The binder covers a mostly helical surface on a GYD domain-containing protein from Acidimicrobiales, where leucine, valine and alanine side chains lie next to polar and charged ones. The binder is a 71-residue helical miniprotein. All structures and binding outcomes here are computational predictions, and none has been measured.

Target sequence, possibly one domain of the protein: MPKAVMFGKYSTEAWKGAVEQGATARETQVRALFESLGASLDGFYMLPGGDWDFMLMVDVPGADTLAAVKKAVSPTGAVVAQDTRVIMTAAEFDASGSGSYNAPNG

Starting binder: SEAEDRRVRRSARMVLEARRELGLSAEEILREIFEEMGGLFSSDPREDALRLAAAMEKVVRRLRRRAAAAS

The first variant combines Val15Leu, Phe41Tyr and Ser42Leu. The binder's Val15, in helix 1, rests on target Ser36. In the loop between helices 2 and 3, Phe41 nestles among target Tyr10, Ala14, Arg26, Gln29, Val30, Ala78 and Val79, and Ser42 makes a backbone hydrogen bond with target Arg26. Together the substitutions are predicted to be harmful. Leu15 keeps its contact, but Tyr41 only grazes the target and Leu42 leans on Arg26 without the hydrogen bond. The loop probably sits less well, though no single substitution can be blamed.

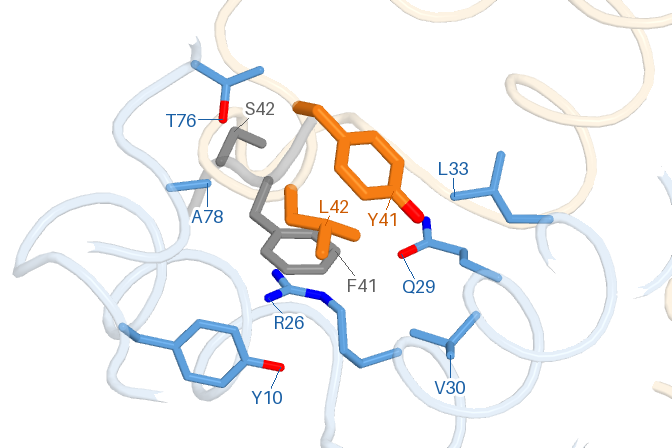
Phe41Tyr and Ser42Leu near target Tyr10, Arg26, Gln29 and Ala78, with old side chains gray, new ones orange and target residues blue. These views use one predicted model apiece and draw its polar contacts as dashes; a bond that most other predictions lack is treated as absent in the text.

Phe41Met alone replaces that same well-surrounded ring with a flexible chain. Predicted affinity decreases. Methionine reaches target Tyr10, Arg26 and Ala78 but loses Ala14, Gln29, Val30 and Val79, so in this pose it seems to fill the space less well.

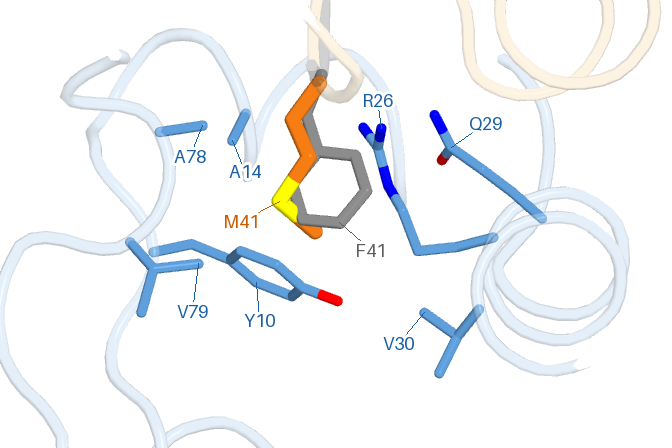
Phe41Met among target Tyr10, Ala14, Arg26, Gln29, Val30, Ala78 and Val79.

Asp44Ser changes a loop residue that only brushes target Gln21. It is predicted to be helpful, and the variant becomes the best design so far. Ser44 hydrogen-bonds to Gln21, and the binder's Pro45 and Arg46 gain backbone hydrogen bonds with target Gln29 and Gln21, respectively, although Leu40 loses its bond to Gln29. The benefit may come from the start of helix 3 settling against the target as much as from the serine's own bond.

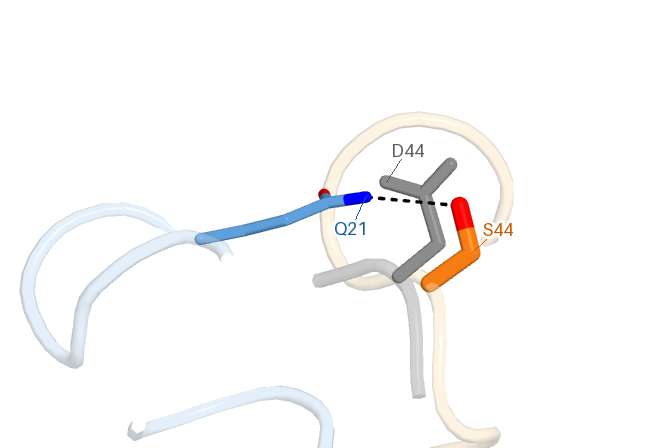
Asp44Ser beside target Gln21.

Next come Ala12Gln, Arg20Asn and Ala26Ile. In the binder's helix 1, Ala12 lies against target Ala32 and Ser36, and Arg20 skims target Gly38; in helix 2, Ala26 lightly meets target Leu37 and Ala68. Predicted affinity decreases sharply. The complex can no longer be modelled with confidence, so there are no new contacts to read. Crowding where the alanines were is plausible, but the effects cannot be separated.

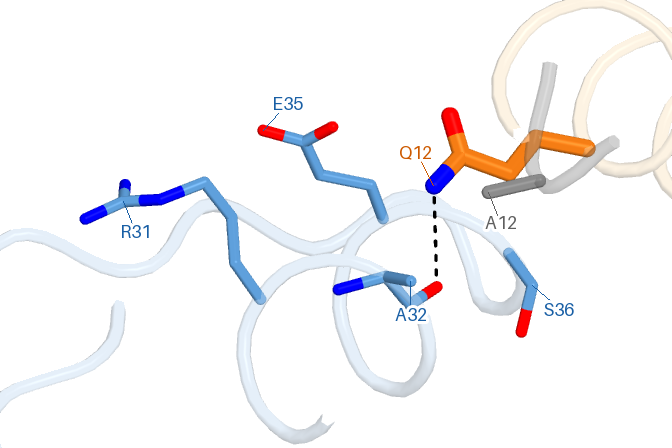
Ala12Gln near target Arg31, Ala32, Glu35 and Ser36.

Phe41Met is now made with Ser44 in place, where the ring contacts target Tyr10, Arg26, Gln29 and Ala78. The substitution is predicted to be harmful. Methionine holds only Ala78, while the binder's Ala49 and Met56 lose target Gln29 and Leu33, respectively. With the loop seated this way, the ring apparently helps support neighboring contacts.

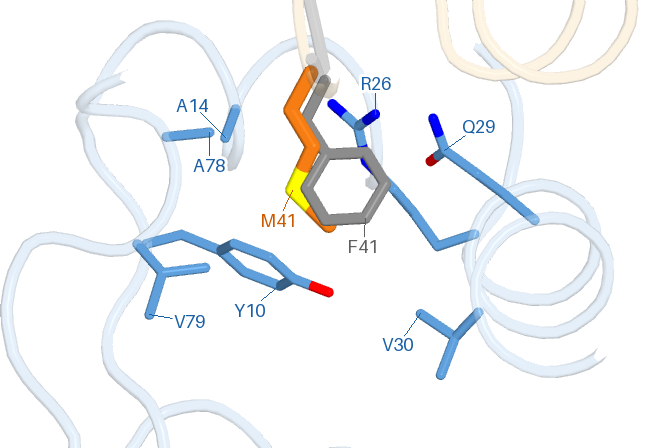
Phe41Met with target Tyr10, Arg26, Gln29 and Ala78 nearby.

Ala18Val enlarges a helix 1 residue that has no lasting contact with the target. Predicted affinity is essentially unchanged. Valine makes no steady contact either, which probably explains the tolerance, and the design keeps Ala18.

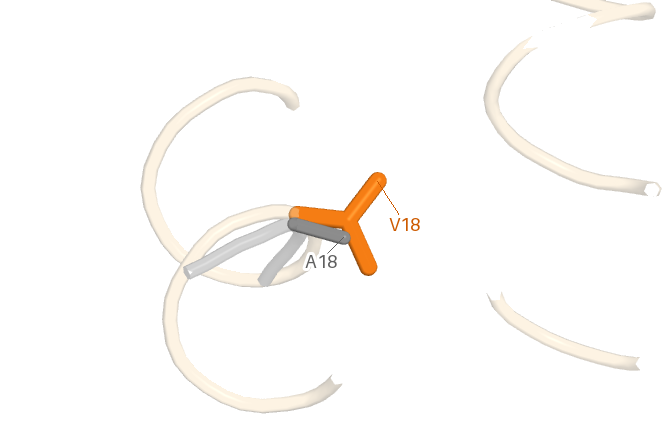
Ala18Val, with no target residue close enough to be drawn.

Ser43Lys alters a loop residue that forms a backbone hydrogen bond with target Glu13. Predicted affinity decreases. Despite their opposite charges, the lysine only grazes Glu13, as it does target Gly17. The binder's Ser42 also loses its hydrogen bond to target Arg26, and Ser44 and Arg46 lose theirs to target Gln21. The long side chain probably disturbs a loop shape on which these bonds depend.

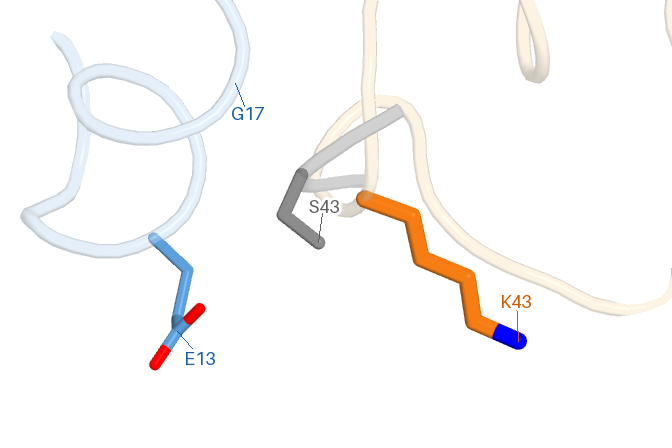
Ser43Lys beside target Glu13 and Gly17.

Another variant brings together Phe41Leu, Ser44Asn and Leu52Val. The binder's Phe41 contacts target Tyr10, Arg26, Gln29 and Ala78, Ser44 hydrogen-bonds to target Gln21, and Leu52, in helix 3, lies on target Gln29 and Leu33. The combination is predicted to be very harmful. Leu41 misses Gln29, while Val52 keeps the leucine's partners. Asn44 touches Gln21 without a hydrogen bond, and the binder's Arg46 loses its bond there too. Weaker anchoring around the loop may contribute, but the loss belongs to the set as a whole.

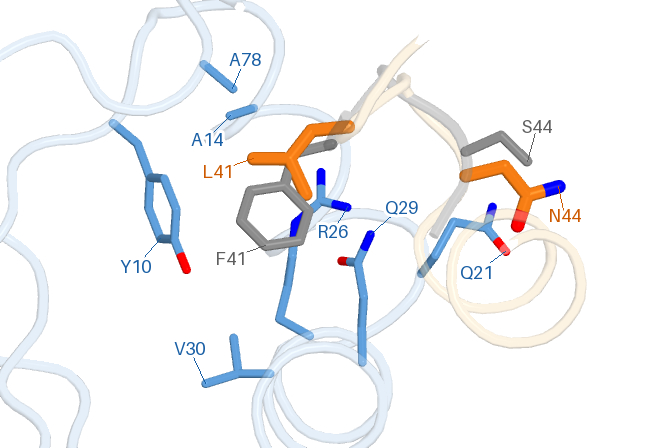
Phe41Leu and Ser44Asn near target Tyr10, Gln21, Arg26, Gln29 and Ala78.

Arg19Lys, Leu24Ile and Ala26Pro cluster around the turn from helix 1 into helix 2. The binder's Arg19 hydrogen-bonds to the backbone of target Leu37, Leu24 has no regular partner, and Ala26 just reaches target Leu37 and Ala68. Predicted affinity increases, and all three substitutions join Ser44 in the best design so far.

Pro26 now sits against target Asp64, Thr65 and Ala68, and Ile24 remains off the interface. Lys19 trades the hydrogen bond for packing on Leu37, which the binder's Ile29 also reaches, while the salt bridge from binder Asp48 to target Arg26 is lost. Proline suits the first turn of a helix and adds a compact nonpolar surface, so it is a plausible contributor, though it is not tested alone.

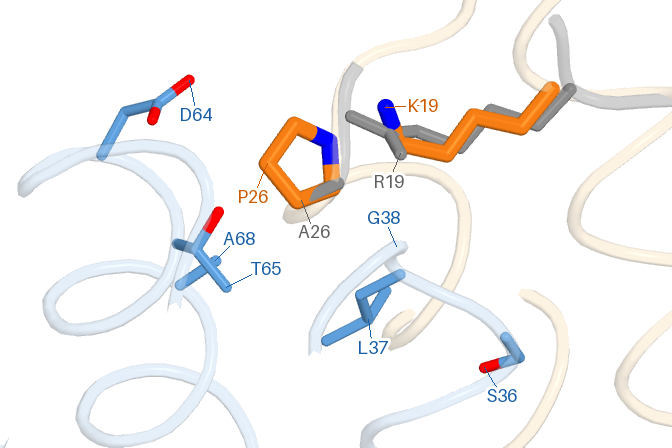
Ala26Pro and Arg19Lys near target Leu37, Asp64, Thr65 and Ala68.

On this background Phe41Met replaces a ring that contacts target Arg26, Gln29 and Ala78. The substitution is predicted to be harmless, with no clear gain, and is not kept. Methionine touches target Tyr10, Ala14, Arg26 and Ala78. It may make up for the ring here because the phenylalanine is less enclosed than before. The same substitution can fare differently once the rest of the binder has changed.

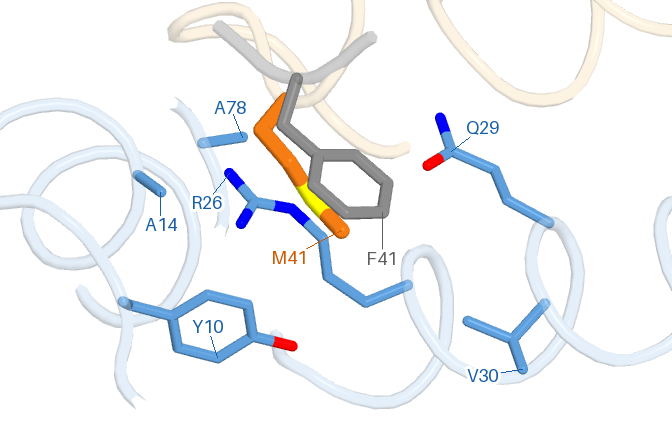
Phe41Met near target Tyr10, Ala14, Arg26, Gln29 and Ala78.

Val8Trp puts a large ring in helix 1, where the binder's valine rests on target Ala32. Predicted affinity decreases steeply, and no reliable bound arrangement emerges. The likely cause is that tryptophan does not fit between closely apposed helices.

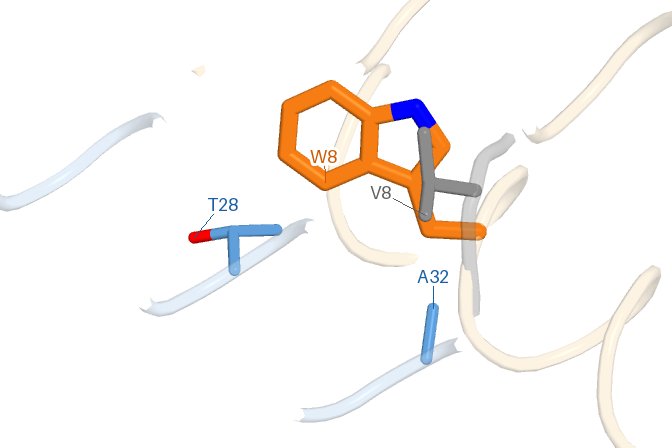
Val8Trp opposite target Thr28 and Ala32.

Met56Tyr changes a helix 3 residue lying on target Ala32 and Leu33. It is predicted to be harmful. Tyrosine keeps only Ala32, and the binder's Phe34 also loses Leu33, while Leu40 comes away from target Val73. A stiff ring with a polar tip probably adapts to this nonpolar patch less readily than methionine does.

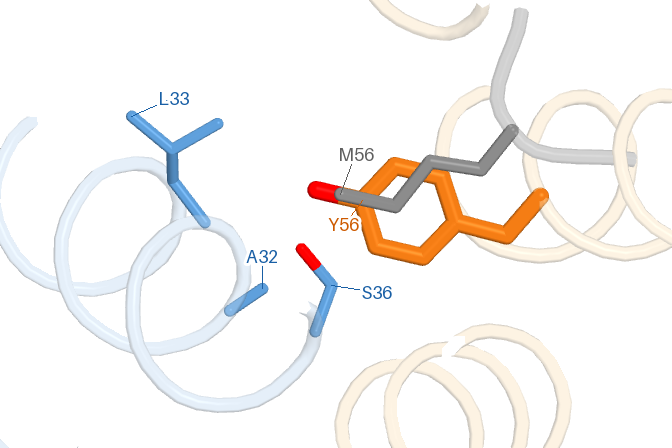
Met56Tyr beside target Ala32, Leu33 and Ser36.

Ser44Asp restores the starting residue at a point where the binder's serine only skims target Gly17 and Gln21. Predicted affinity stays about level, and Ser44 is retained. Aspartate makes the same glancing contacts. Serine's earlier advantage seems to depend on a pose in which it can hydrogen-bond to Gln21.

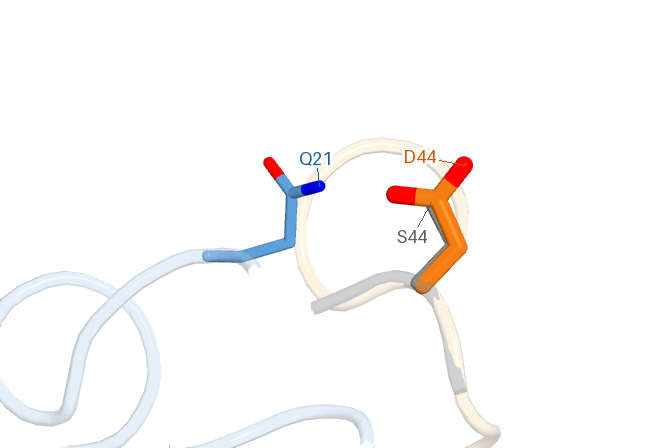
Ser44Asp beside target Gln21.

Phe41Tyr adds a hydroxyl to the ring that lies against target Arg26, Gln29 and Ala78. The substitution is predicted to be harmless but offers no advantage, so the best design so far stands. Tyrosine keeps the same partners, suggesting that there is room for the hydroxyl, although the binder's Pro45 loses its backbone hydrogen bond with Gln29.

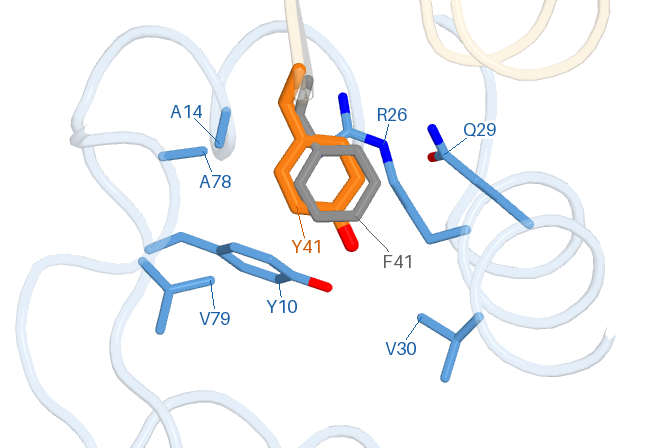
Phe41Tyr near target Tyr10, Arg26, Gln29 and Ala78.

Leu30Phe enlarges a helix 2 side chain seated among target Leu37, Ala68, Val69 and Ala72. This is predicted to be strongly harmful. The ring keeps those partners and adds target Leu33, but in helix 1 the binder's Arg9 loses its packing on target Arg31 and its salt bridge with target Glu35. The extra bulk may shift the binder, so that better-looking local packing comes at a cost elsewhere.

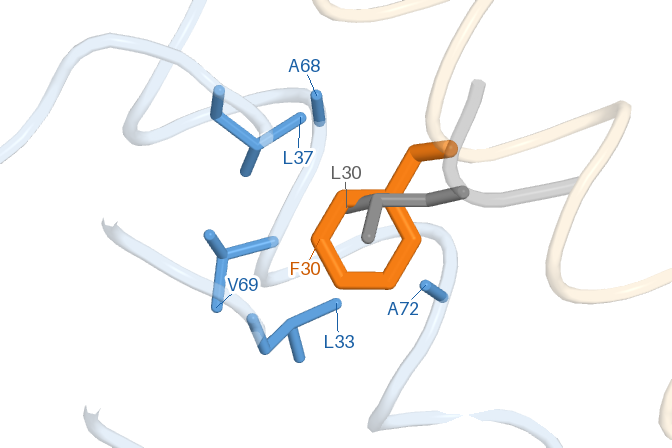
Leu30Phe among target Leu33, Leu37, Ala68, Val69 and Ala72.

Phe41Glu puts an acid in place of the loop ring that contacts target Arg26, Gln29 and Ala78. Predicted affinity increases, making this the best design so far. Glu41 has no steady contact with the target, not even with Arg26. The binder's Ser42 now lies against target Glu13 and Ala14, and its Glu27 against target Lys71, while Lys19 and Ile29 leave target Leu37. A glutamate content to face water may let the loop settle differently, but the contacts do not fully explain the gain.

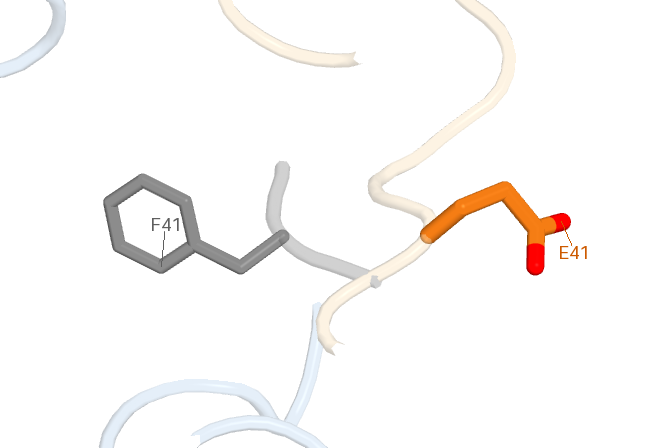
Phe41Glu with the old binder laid onto the new pose and no target residue close enough to be drawn.

This variant is the best overall, carrying Arg19Lys, Leu24Ile, Ala26Pro, Phe41Glu and Asp44Ser. Its interface is modelled with confidence, and its predicted affinity is far higher than that of the starting design.

Final binder: SEAEDRRVRRSARMVLEAKRELGISPEEILREIFEEMGGLESSSPREDALRLAAAMEKVVRRLRRRAAAAS

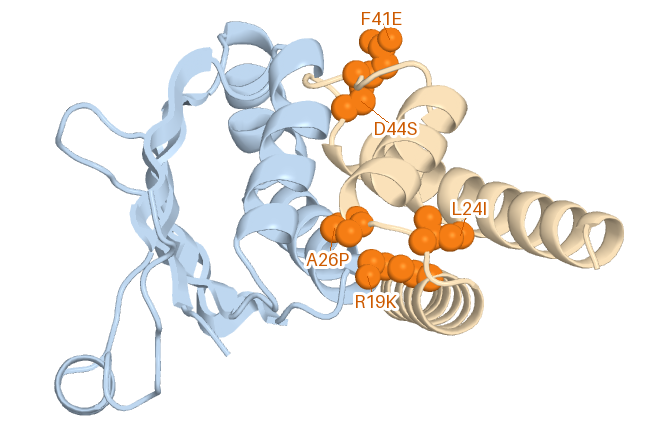
The whole final complex, with the target pale blue, the binder pale orange and the side chains that differ from the start as orange spheres.

For this target, the predictions favor close nonpolar packing with little added bulk. The binder's Leu30 and Phe34 cover the patch formed by target Leu33, Leu37, Ala68, Val69, Ala72 and Thr76, with Pro26 at its edge against target Asp64, Thr65 and Ala68. Helix 1 lays Val8, Ala12, Val15 and Leu16 along the target from Thr28 to Gly38. Aromatic replacements at binder positions 8, 30 and 56 are best avoided, and keeping position 12 small is prudent, although it was changed only alongside others.

Around that core, the modelled interface pairs binder Arg9 with target Glu35, binder Glu27 with target Lys71, and binder Asp48 with target Arg26, though none of these salt bridges was tested directly. The predictions also favor preserving the backbone hydrogen bonds of the loop and the start of helix 3, from binder Ser42, Ser43 and Arg46 to target Arg26, Glu13 and Gln21, respectively. That argues for small serines at 42 and 43 and against lysine at 43. Binder positions 41 and 44 depend on context: serine at 44 helps in one pose and is interchangeable with aspartate in another, and position 41, for all its early packing, is favored in the final design as a glutamate that stays clear of the target.